# Edits to a two-helix minibinder against a MerR family transcriptional regulator

A tyrosine in a loop of the target is the most distinctive feature of this site, because both helices of the starting binder met it. The target was a MerR family transcriptional regulator from Gammaproteobacteria, and the binder was a 65-residue minibinder. Every structure and every outcome below was computed, not measured in an experiment.

Target sequence: MATEYSISDLAAEFDITTRTIRFYEEKGLLAPQRSGNSRIYTPAERTKLKLILRGKRLGFTLEESRSIIEMYDPEHGNSDQLQSLLAKIREKQAHLEQQLHDIEVMMVDLGEAEKNCLDAIAAEEA

Starting binder sequence: SKHLTLREKLENQALDQLMPIVIMRIMFLQDLQADPFIPEKEKEHAKKQEKFAILGLKILKASKN

In silico complex, binder last:
């Protein structure tokens, strides 16, 4: 009674190659079960494939799609989702602080170049 | 008027990068809930996770400068 999809079913439904679906399995984005030599995809795996393909159309990286898949918990409706968002915010804050530092270093370097240029101009005007 | 500091501009850029990811997560959870072949217990868990993701999106929107 459980609904199952073959790799060919999914390839046909989404108009992609079976090679593409195997690539996503190799990357750990899909986890079909095996029945003999056949791969068996559940409705949840089909929905993960929908996410991957939508993300690709919208310019998301596979790593961004992976993070969404990895955060999903089919067994619990817990509040860990807010902790995951907090971790993402902190990651962006750290990256922003690095960008501000790099800009400060660049301003120092430009200031040194400006001083050297002014000194050369002054030496020519003497 | 609309004068943002460099820090505020970078903060807005970071928030603009996060919000689409949270939106995609909400859409994924909605797709799970709409699928008639997904077990009902799993749909219930997806619904709870969606409520938290929507709260997260509201927090991000409120944080923009």
């Amino acid at each position: 009674m459980a609904t199952e999809y073959s790799i060919s079913d999914l390839a046909a439904e989404f108009d992609i190659t079976t090679r593409t679906i195997r690539f996503y399995e190799e990357k750990g984005l899909l986890a079909p079960q095996r029945s003999g030599n056949s791969r068996i995809y559940t409705p949840a795996e089909r929905t993960k494939l929908k996410l991957i393909l939508r993300g690709k159309r919208l310019g998301f990286t596979l790593e961004e799609s992976r993070s969404i898949i990895e955060m999903y918990d089919p067994e619990h409706g817990n509040s860990d989702q807010l902790q995951s968002l907090l971790a993402k915010i902190r990651e962006k804050q750290a990256h922003l602080e690095q960008q501000l530092h790099d800009i400060e270093v660049m301003m120092v370097d430009l200031g040194e170049a400006e001083k050297n240029c002014l000194d050369a101009i002054a030496a020519e005007e003497a | 008027s609309k004068h943002l500091t460099l820090r505020e501009k970078l903060e807005n850029q970071a928030l603009d990068q996060l919000m689409p990811i949270v939106i995609m997560r909400i859409m994924f959870l909605q797709d799970l809930q709409a699928d008639p072949f997904i077990p009902e217990k799993e749909k219930e868990h997806a619904k709870k996770q969606e409520k938290f993701a929507i709260l997260g999106l509201k927090i991000l929107k409120a944080s923009k400068n």

That tyrosine is Tyr72 of the target. In the starting model, Phe28, Leu29 and Leu32 of the binder's helix 1 packed against it, as did Glu42 and Gln49 of helix 2. Helix 1 ran on past target Phe60 and Ile68 to Leu96, Leu100 and Ile103. The loop between the binder's helices lay near target Thr3, Pro43 and Arg46. The starting design served as the first current lead.

## R7E/E42L

The first candidate carried R7E in helix 1 and E42L in helix 2, and its predicted affinity was far lower. In the lead, Arg7 formed a salt bridge with target Glu97, while Glu42 hydrogen-bonded to target Tyr72 and packed on Pro74. The model found no definite placement for either new residue. Glu7 would probably have repelled Glu97, though the share of each edit is unknown. The lead was unchanged.

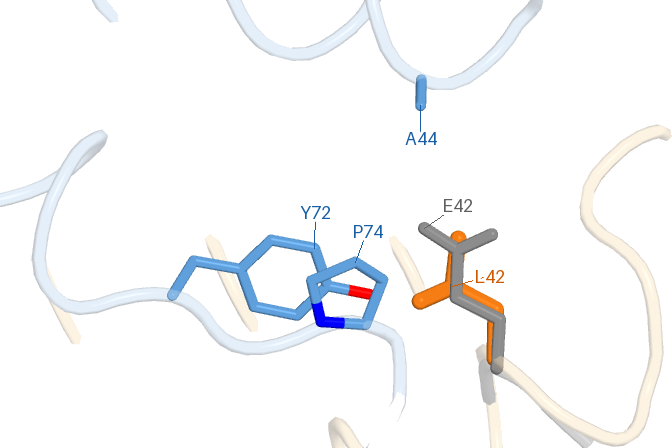
Close-up of E42L laid onto the earlier design's pose, with the old side chain gray, the new one orange, and target residues Ala44, Tyr72 and Pro74 blue. These views use one predicted model apiece and draw its polar contacts as dashes; the discussion ignores those that don't recur across predictions.

## R25H/F37N

With R25H in helix 1 and F37N in the loop, predicted affinity rose. Arg25 had packed on target Ile68 and Met71 and hydrogen-bonded to Gln81; His25 hydrogen-bonded to the backbone of Ile68 and touched Met71, Tyr72 and Gln81. Asn37 kept Phe37's contacts with target Thr3 and Pro43 and added a hydrogen bond to Thr3. A polar side chain plausibly suited that threonine better. Both edits entered the current lead.

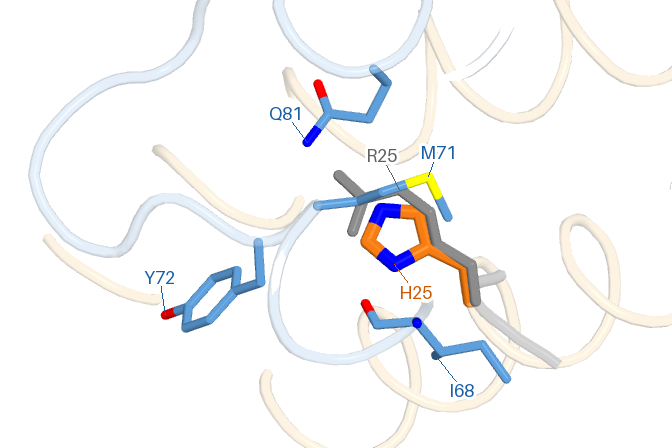
Close-up of R25H with target residues Ile68, Met71, Tyr72 and Gln81.

## L10K/P20R

This candidate changed two helix 1 positions, L10K and P20R, and was inferior by the score. Leu10 had packed on target Leu96 and Leu100, and Lys10 kept only Leu96. Arg20 retained the old contact with target Phe60 and gained a salt bridge with Glu64. A charged lysine probably fitted the greasy leucine pair poorly, and the new salt bridge did not make up the difference. Neither edit was kept.

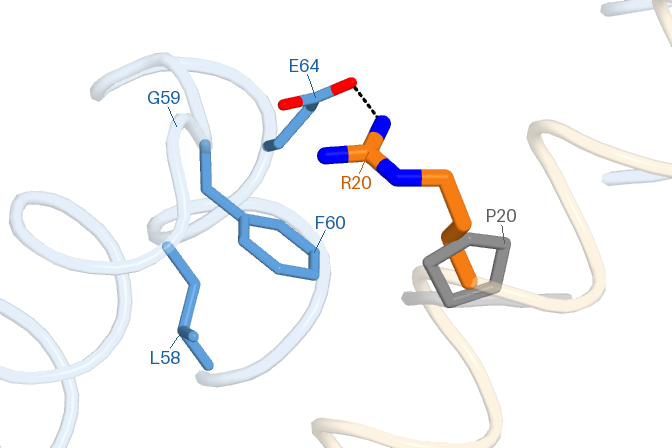
Close-up of P20R with target residues Leu58, Gly59, Phe60 and Glu64.

## P20A/H45F

P20A in helix 1 was joined by H45F in helix 2, and the pair was superior by the score. Ala20 still touched target Phe60. His45 had hydrogen-bonded to the backbone of target Pro74 and Glu75; Phe45 gave that up and packed on Tyr72, Asp73, Pro74, Gly77 and Asn78. The nonpolar ring likely suited Tyr72 and Pro74. The current lead now held Ala20 and Phe45 as well as His25 and Asn37.

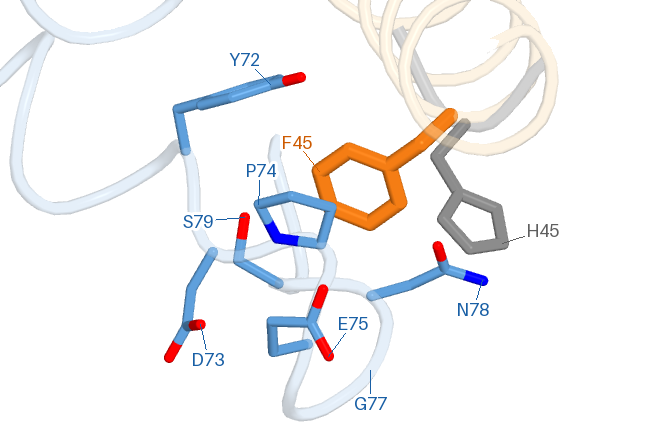
Close-up of H45F with target residues Tyr72, Asp73, Pro74, Glu75, Gly77, Asn78 and Ser79.

## E11R/F28I

Two helix 1 edits, E11R and F28I, came next, and predicted affinity fell far. Glu11 had made only marginal contact with target Leu96. Phe28, by contrast, was buried among target Thr47, Lys48, Leu51, Ile68 and Tyr72. Neither replacement was placed reliably. Isoleucine is smaller than phenylalanine and lacks its ring, so it may have filled this pocket less well. The lead stood.

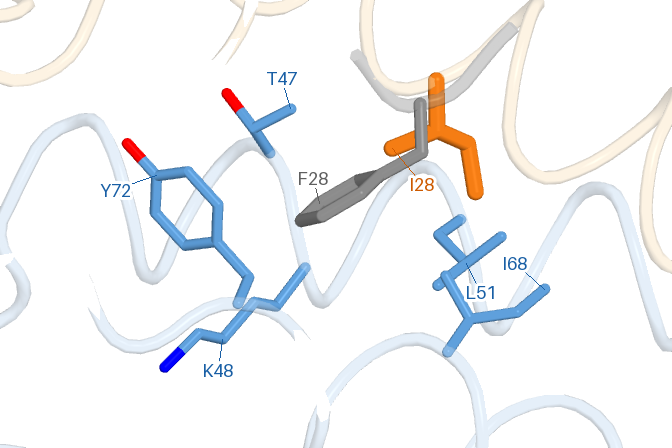
Close-up of F28I laid onto the earlier design's pose, with target residues Thr47, Lys48, Leu51, Ile68 and Tyr72.

## N37Y/F45H

Here N37Y altered the loop and F45H returned helix 2 to its starting residue; by the score the candidate was far inferior. Tyr37 reached target Met1 and Ala2 and still packed on Thr3 and Pro43, but lost the hydrogen bond to Thr3. His45 hydrogen-bonded to the backbone of Pro74 and packed on that residue alone. The more polar histidine probably gave up useful nonpolar contact. The lead kept Asn37 and Phe45.

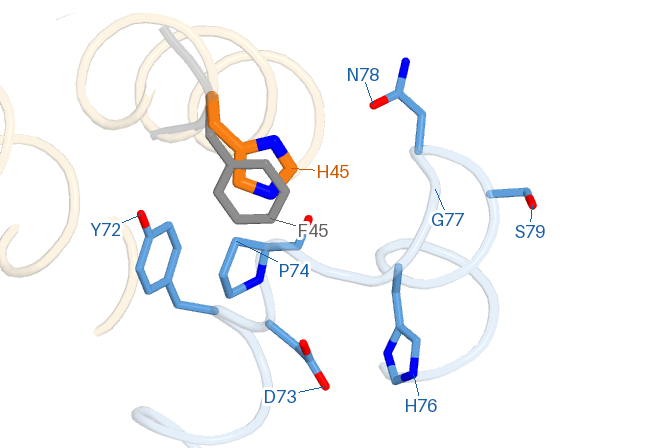
Close-up of F45H with target residues Tyr72, Asp73, Pro74, His76, Gly77, Asn78 and Ser79.

## E42A/F52L

Predicted affinity was far lower for E42A and F52L, both in helix 2. Glu42 had packed on target Pro74 and Phe52 on Gln81, and neither new side chain was confidently positioned. Both edits reduced size, which may have cost contact, but such modest earlier contacts do not account for so large a drop. The lead carried on unaltered.

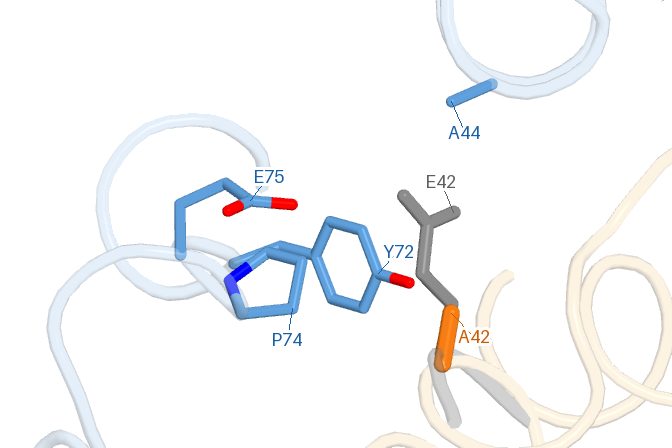
Close-up of E42A laid onto the earlier design's pose, with target residues Ala44, Tyr72, Pro74 and Glu75.

## L6F/E11D

L6F and E11D, both near the start of helix 1, gave a candidate whose predicted affinity fell far. Locally little was lost: Phe6 packed on target Ile103, which Leu6 had only grazed, and Asp11 stayed at the edge of Leu96 as Glu11 had. Farther along, Ala20 and Ile21 lost contact with target Phe60, and Ile21 also left Glu64. The contacts at the edited positions do not explain the result. Both edits were dropped.

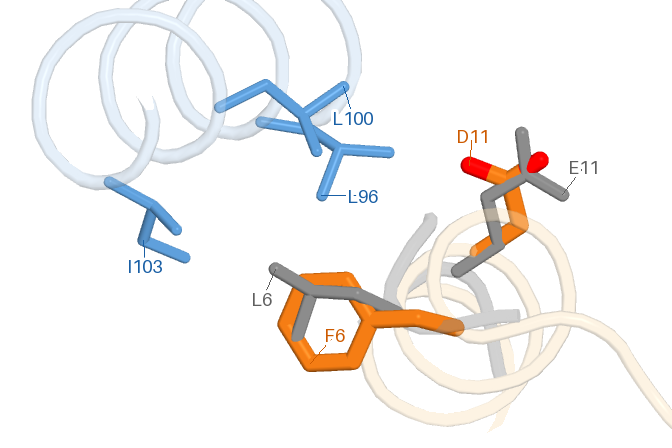
Close-up of L6F and E11D with target residues Leu96, Leu100 and Ile103.

## F28Y/D35Y

By the score, the combination of F28Y in helix 1 and D35Y in the loop was far inferior. Tyr28 held target Thr47, Lys48, Leu51 and Ile68 but exchanged Tyr72 for Ile69. Tyr35 packed on Pro43, and Asp35's salt bridge with target Arg46 disappeared. Losing the negative charge beside that arginine probably hurt, although F28Y may have contributed. The lead retained Phe28 and Asp35.

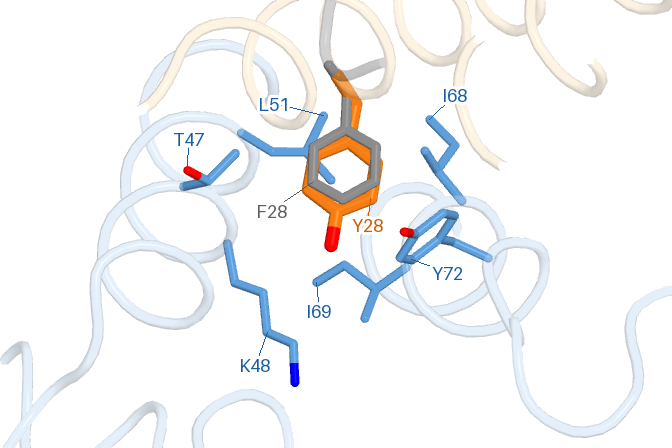
Close-up of F28Y with target residues Thr47, Lys48, Leu51, Ile68, Ile69 and Tyr72.

## I21Y/H25Q

I21Y and H25Q, neighbors on helix 1, made a candidate with higher predicted affinity. Ile21 had packed on target Phe60, Glu64 and Ile68; Tyr21 left Phe60, kept the other two, added Ser67 and Lys88, and hydrogen-bonded to Ser67. Gln25 stayed on Ile68, left Met71 and hydrogen-bonded to Gln81. Tyrosine, both aromatic and polar, plausibly matched this mixed surface. Tyr21 and Gln25 joined the current lead.

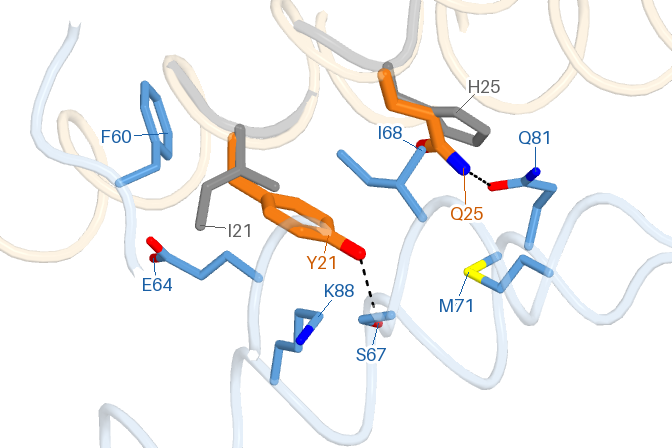
Close-up of I21Y and H25Q with target residues Phe60, Glu64, Ser67, Ile68, Met71, Gln81 and Lys88.

## L32F/L60K

L32F in helix 1 was tested with L60K in helix 2, and predicted affinity was far lower. Phe32 kept target Thr47 and Tyr72 and added Ala44. Leu60 had packed on target Leu85 and Ile89, whereas Lys60 held no lasting contact. Arg7's salt bridge with target Glu97 was also lost. A charged lysine was probably ill suited to the greasy Leu85 and Ile89. The lead remained in place.

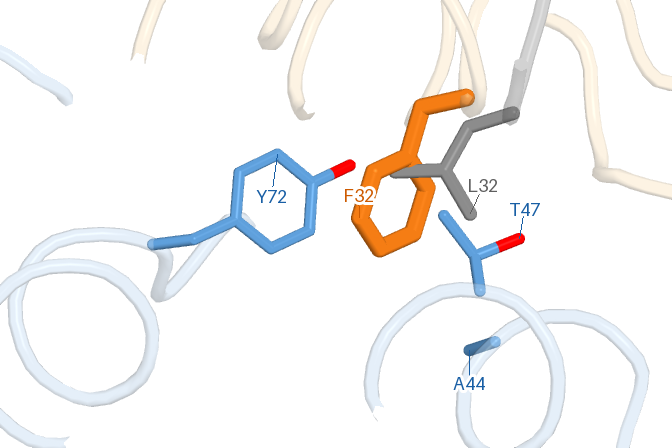
Close-up of L32F with target residues Ala44, Thr47 and Tyr72.

## D31E/Q49F

The candidate with D31E in helix 1 and Q49F in helix 2 was far inferior by the score. Asp31 had formed salt bridges with target Lys50 and Arg54, and Gln49 had hydrogen-bonded to the backbone of Met71. The model settled on no clear position for either replacement. Glutamate preserves the charge, but phenylalanine cannot replace glutamine's side-chain hydrogen bond, which may have mattered. The lead was not altered.

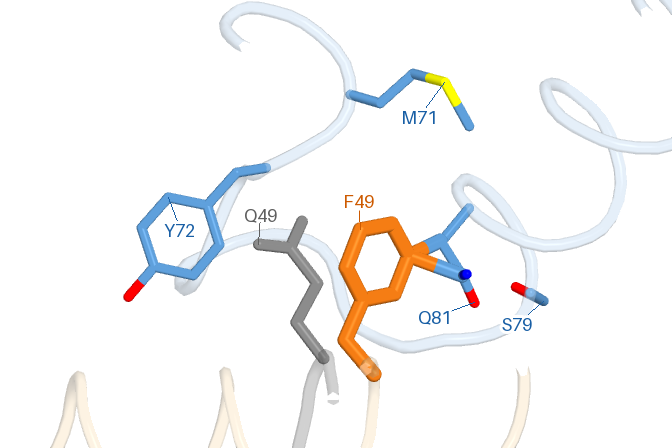
Close-up of Q49F with target residues Met71, Tyr72, Ser79 and Gln81.

## M24A/F28W

M24A and F28W, both in helix 1, sent predicted affinity down by a large margin. Met24 had packed on target Leu51, Gly55, Phe60 and Ile68, beside Phe28 in its pocket of Thr47, Lys48, Leu51, Ile68 and Tyr72. Neither new residue had a trustworthy placement. One side chain was probably too small and the other too large for this shared surface. Met24 and Phe28 stayed.

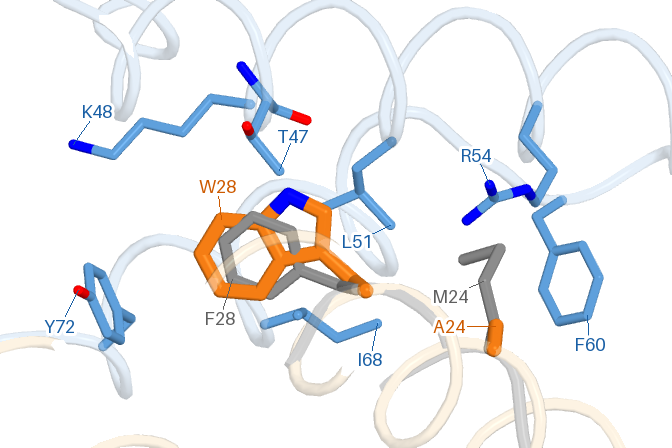
Close-up of M24A and F28W laid onto the earlier design's pose, with target residues Thr47, Lys48, Leu51, Arg54, Phe60, Ile68 and Tyr72.

## N37I/L60V

For N37I in the loop and L60V in helix 2, predicted affinity again fell far. Ile37 touched target Met1, Thr3 and Pro43 but lost the hydrogen bond to Thr3, which its nonpolar side chain could not make. Val60 kept Leu85 and let go of Ile89. Asp35's salt bridge with target Arg46 vanished too. The nonpolar residue at 37 and the smaller one at 60 may both have cost something. Neither was adopted.

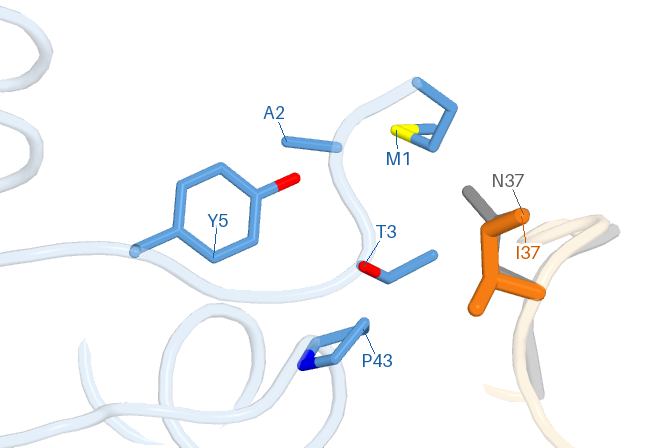
Close-up of N37I with target residues Met1, Ala2, Thr3, Tyr5 and Pro43.

## A20H/Q25S

A20H and Q25S, both in helix 1, yielded a far inferior candidate by the score. His20 still packed on target Phe60, and Ser25 still packed on Ile68 and hydrogen-bonded to Gln81. Elsewhere, Tyr21 lost target Glu64 and Gln49 lost its hydrogen bond to the backbone of Met71. These changes do not clearly explain so large a fall. Ala20 and Gln25 were retained.

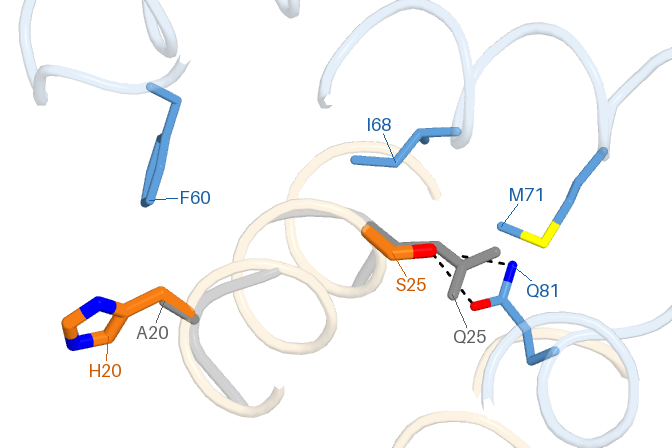
Close-up of A20H and Q25S with target residues Phe60, Ile68, Met71 and Gln81.

## M24F/E42V

M24F in helix 1 and E42V in helix 2 together lowered predicted affinity. Phe24 kept all of Met24's contacts and added target Arg54, and Val42 still packed on Pro74. Nearby, however, Ala20 lost Phe60, and Tyr21 lost both its packing on and its hydrogen bond to Ser67. The bulkier ring at 24 may have disturbed these neighbors. The lead was left as it was.

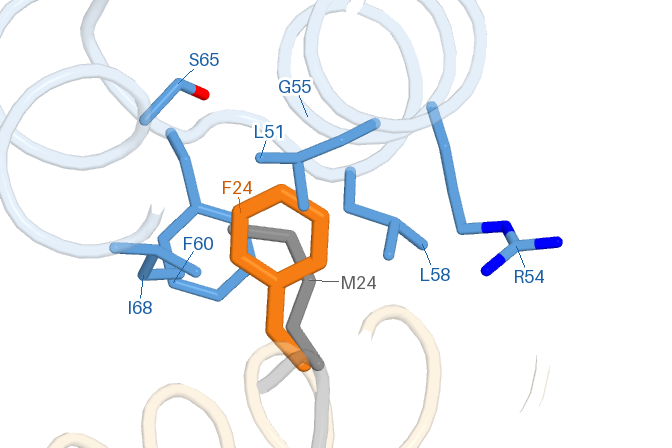
Close-up of M24F with target residues Leu51, Arg54, Gly55, Leu58, Phe60, Ser65 and Ile68.

## L6N/F28H

L6N and F28H placed more polar residues at two helix 1 positions, and predicted affinity was far lower. Leu6 had packed on target Ile103, and Phe28 on Thr47, Lys48, Leu51, Ile68 and Tyr72. No dependable placement emerged for Asn6 or His28. Their polarity was probably a poor match for the greasy residues there. The lead held.

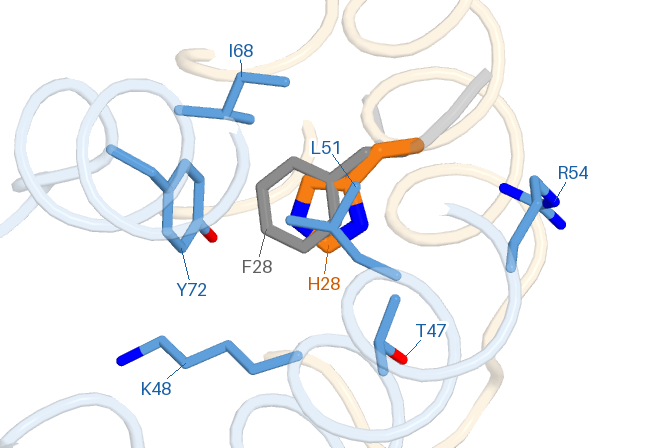
Close-up of F28H laid onto the earlier design's pose, with target residues Thr47, Lys48, Leu51, Arg54, Ile68 and Tyr72.

## Y21W/E42K

Y21W in helix 1 and E42K in helix 2 were inferior by the score. Trp21 kept the hydrogen bond to target Ser67 and reached Phe60, Met71 and Leu85, but lost Glu64. Lys42 left Pro74 for a faint touch on Ala44. Met24 also lost target Leu51 and Ile68, perhaps because the larger tryptophan crowded it. Neither edit was carried forward.

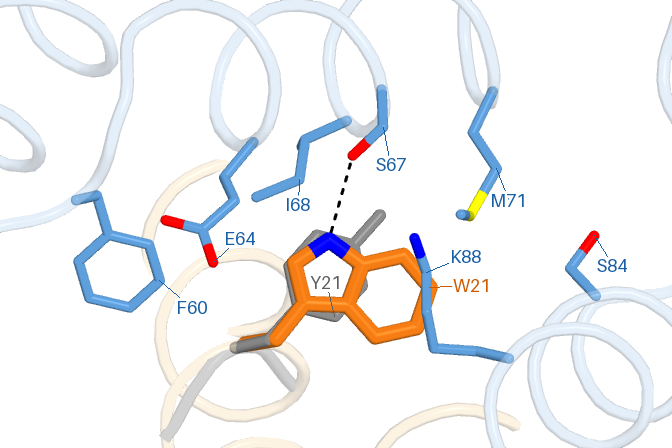
Close-up of Y21W with target residues Phe60, Glu64, Ser67, Ile68, Met71, Ser84 and Lys88.

## The overall best design

The best design was therefore the lead formed by I21Y/H25Q. It differed from the start at five positions, with Ala20, Tyr21, Gln25, Asn37 and Phe45, and its predicted affinity was far higher than that of the starting design.

Final binder sequence: SKHLTLREKLENQALDQLMAYVIMQIMFLQDLQADPNIPEKEKEFAKKQEKFAILGLKILKASKN

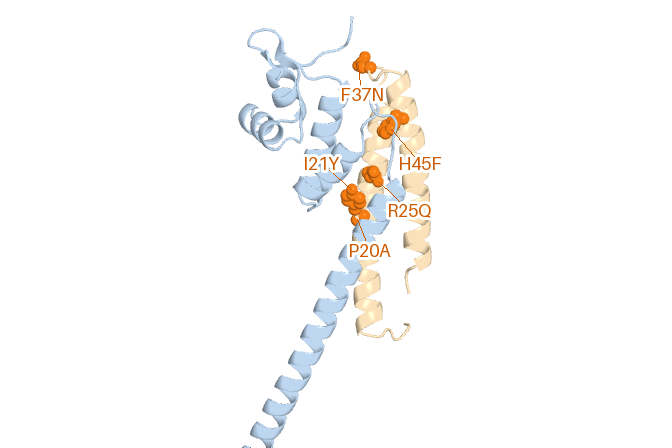
The whole final complex, with the target pale blue, the binder pale orange, and the side chains that differ from the start shown as orange spheres.

## What this target wants from a binder

The predictions favored a phenylalanine at binder position 28, set among target Thr47, Leu51, Ile68 and Tyr72. Isoleucine, tyrosine, tryptophan and histidine all appeared there in far inferior candidates, though always with a second edit. Beside it, position 24 favored methionine over alanine or phenylalanine. Position 21 favored tyrosine, which combined packing with a hydrogen bond to target Ser67.

In helix 2, position 45 favored a nonpolar aromatic residue against target Tyr72 and Pro74: phenylalanine coincided with a gain, and its reversal to histidine with a large loss. Leucine was favored at positions 10 and 60, against greasy target residues. In the loop, position 37 favored asparagine, able to hydrogen-bond to target Thr3, over phenylalanine, tyrosine or isoleucine.

Charge also appeared to matter. Arg7 faced target Glu97, while Asp31 and Asp35 faced Lys50, Arg54 and Arg46; edits at these positions accompanied large losses, even the charge-preserving D31E. Lysine against greasy patches and bulk beside Met24 are best avoided. Positions 20, 25 and 42 are less clear: alanine, glutamine and glutamate were favored, but contacts did not fully show why. Since edits were tested in pairs, each of these lessons remains provisional.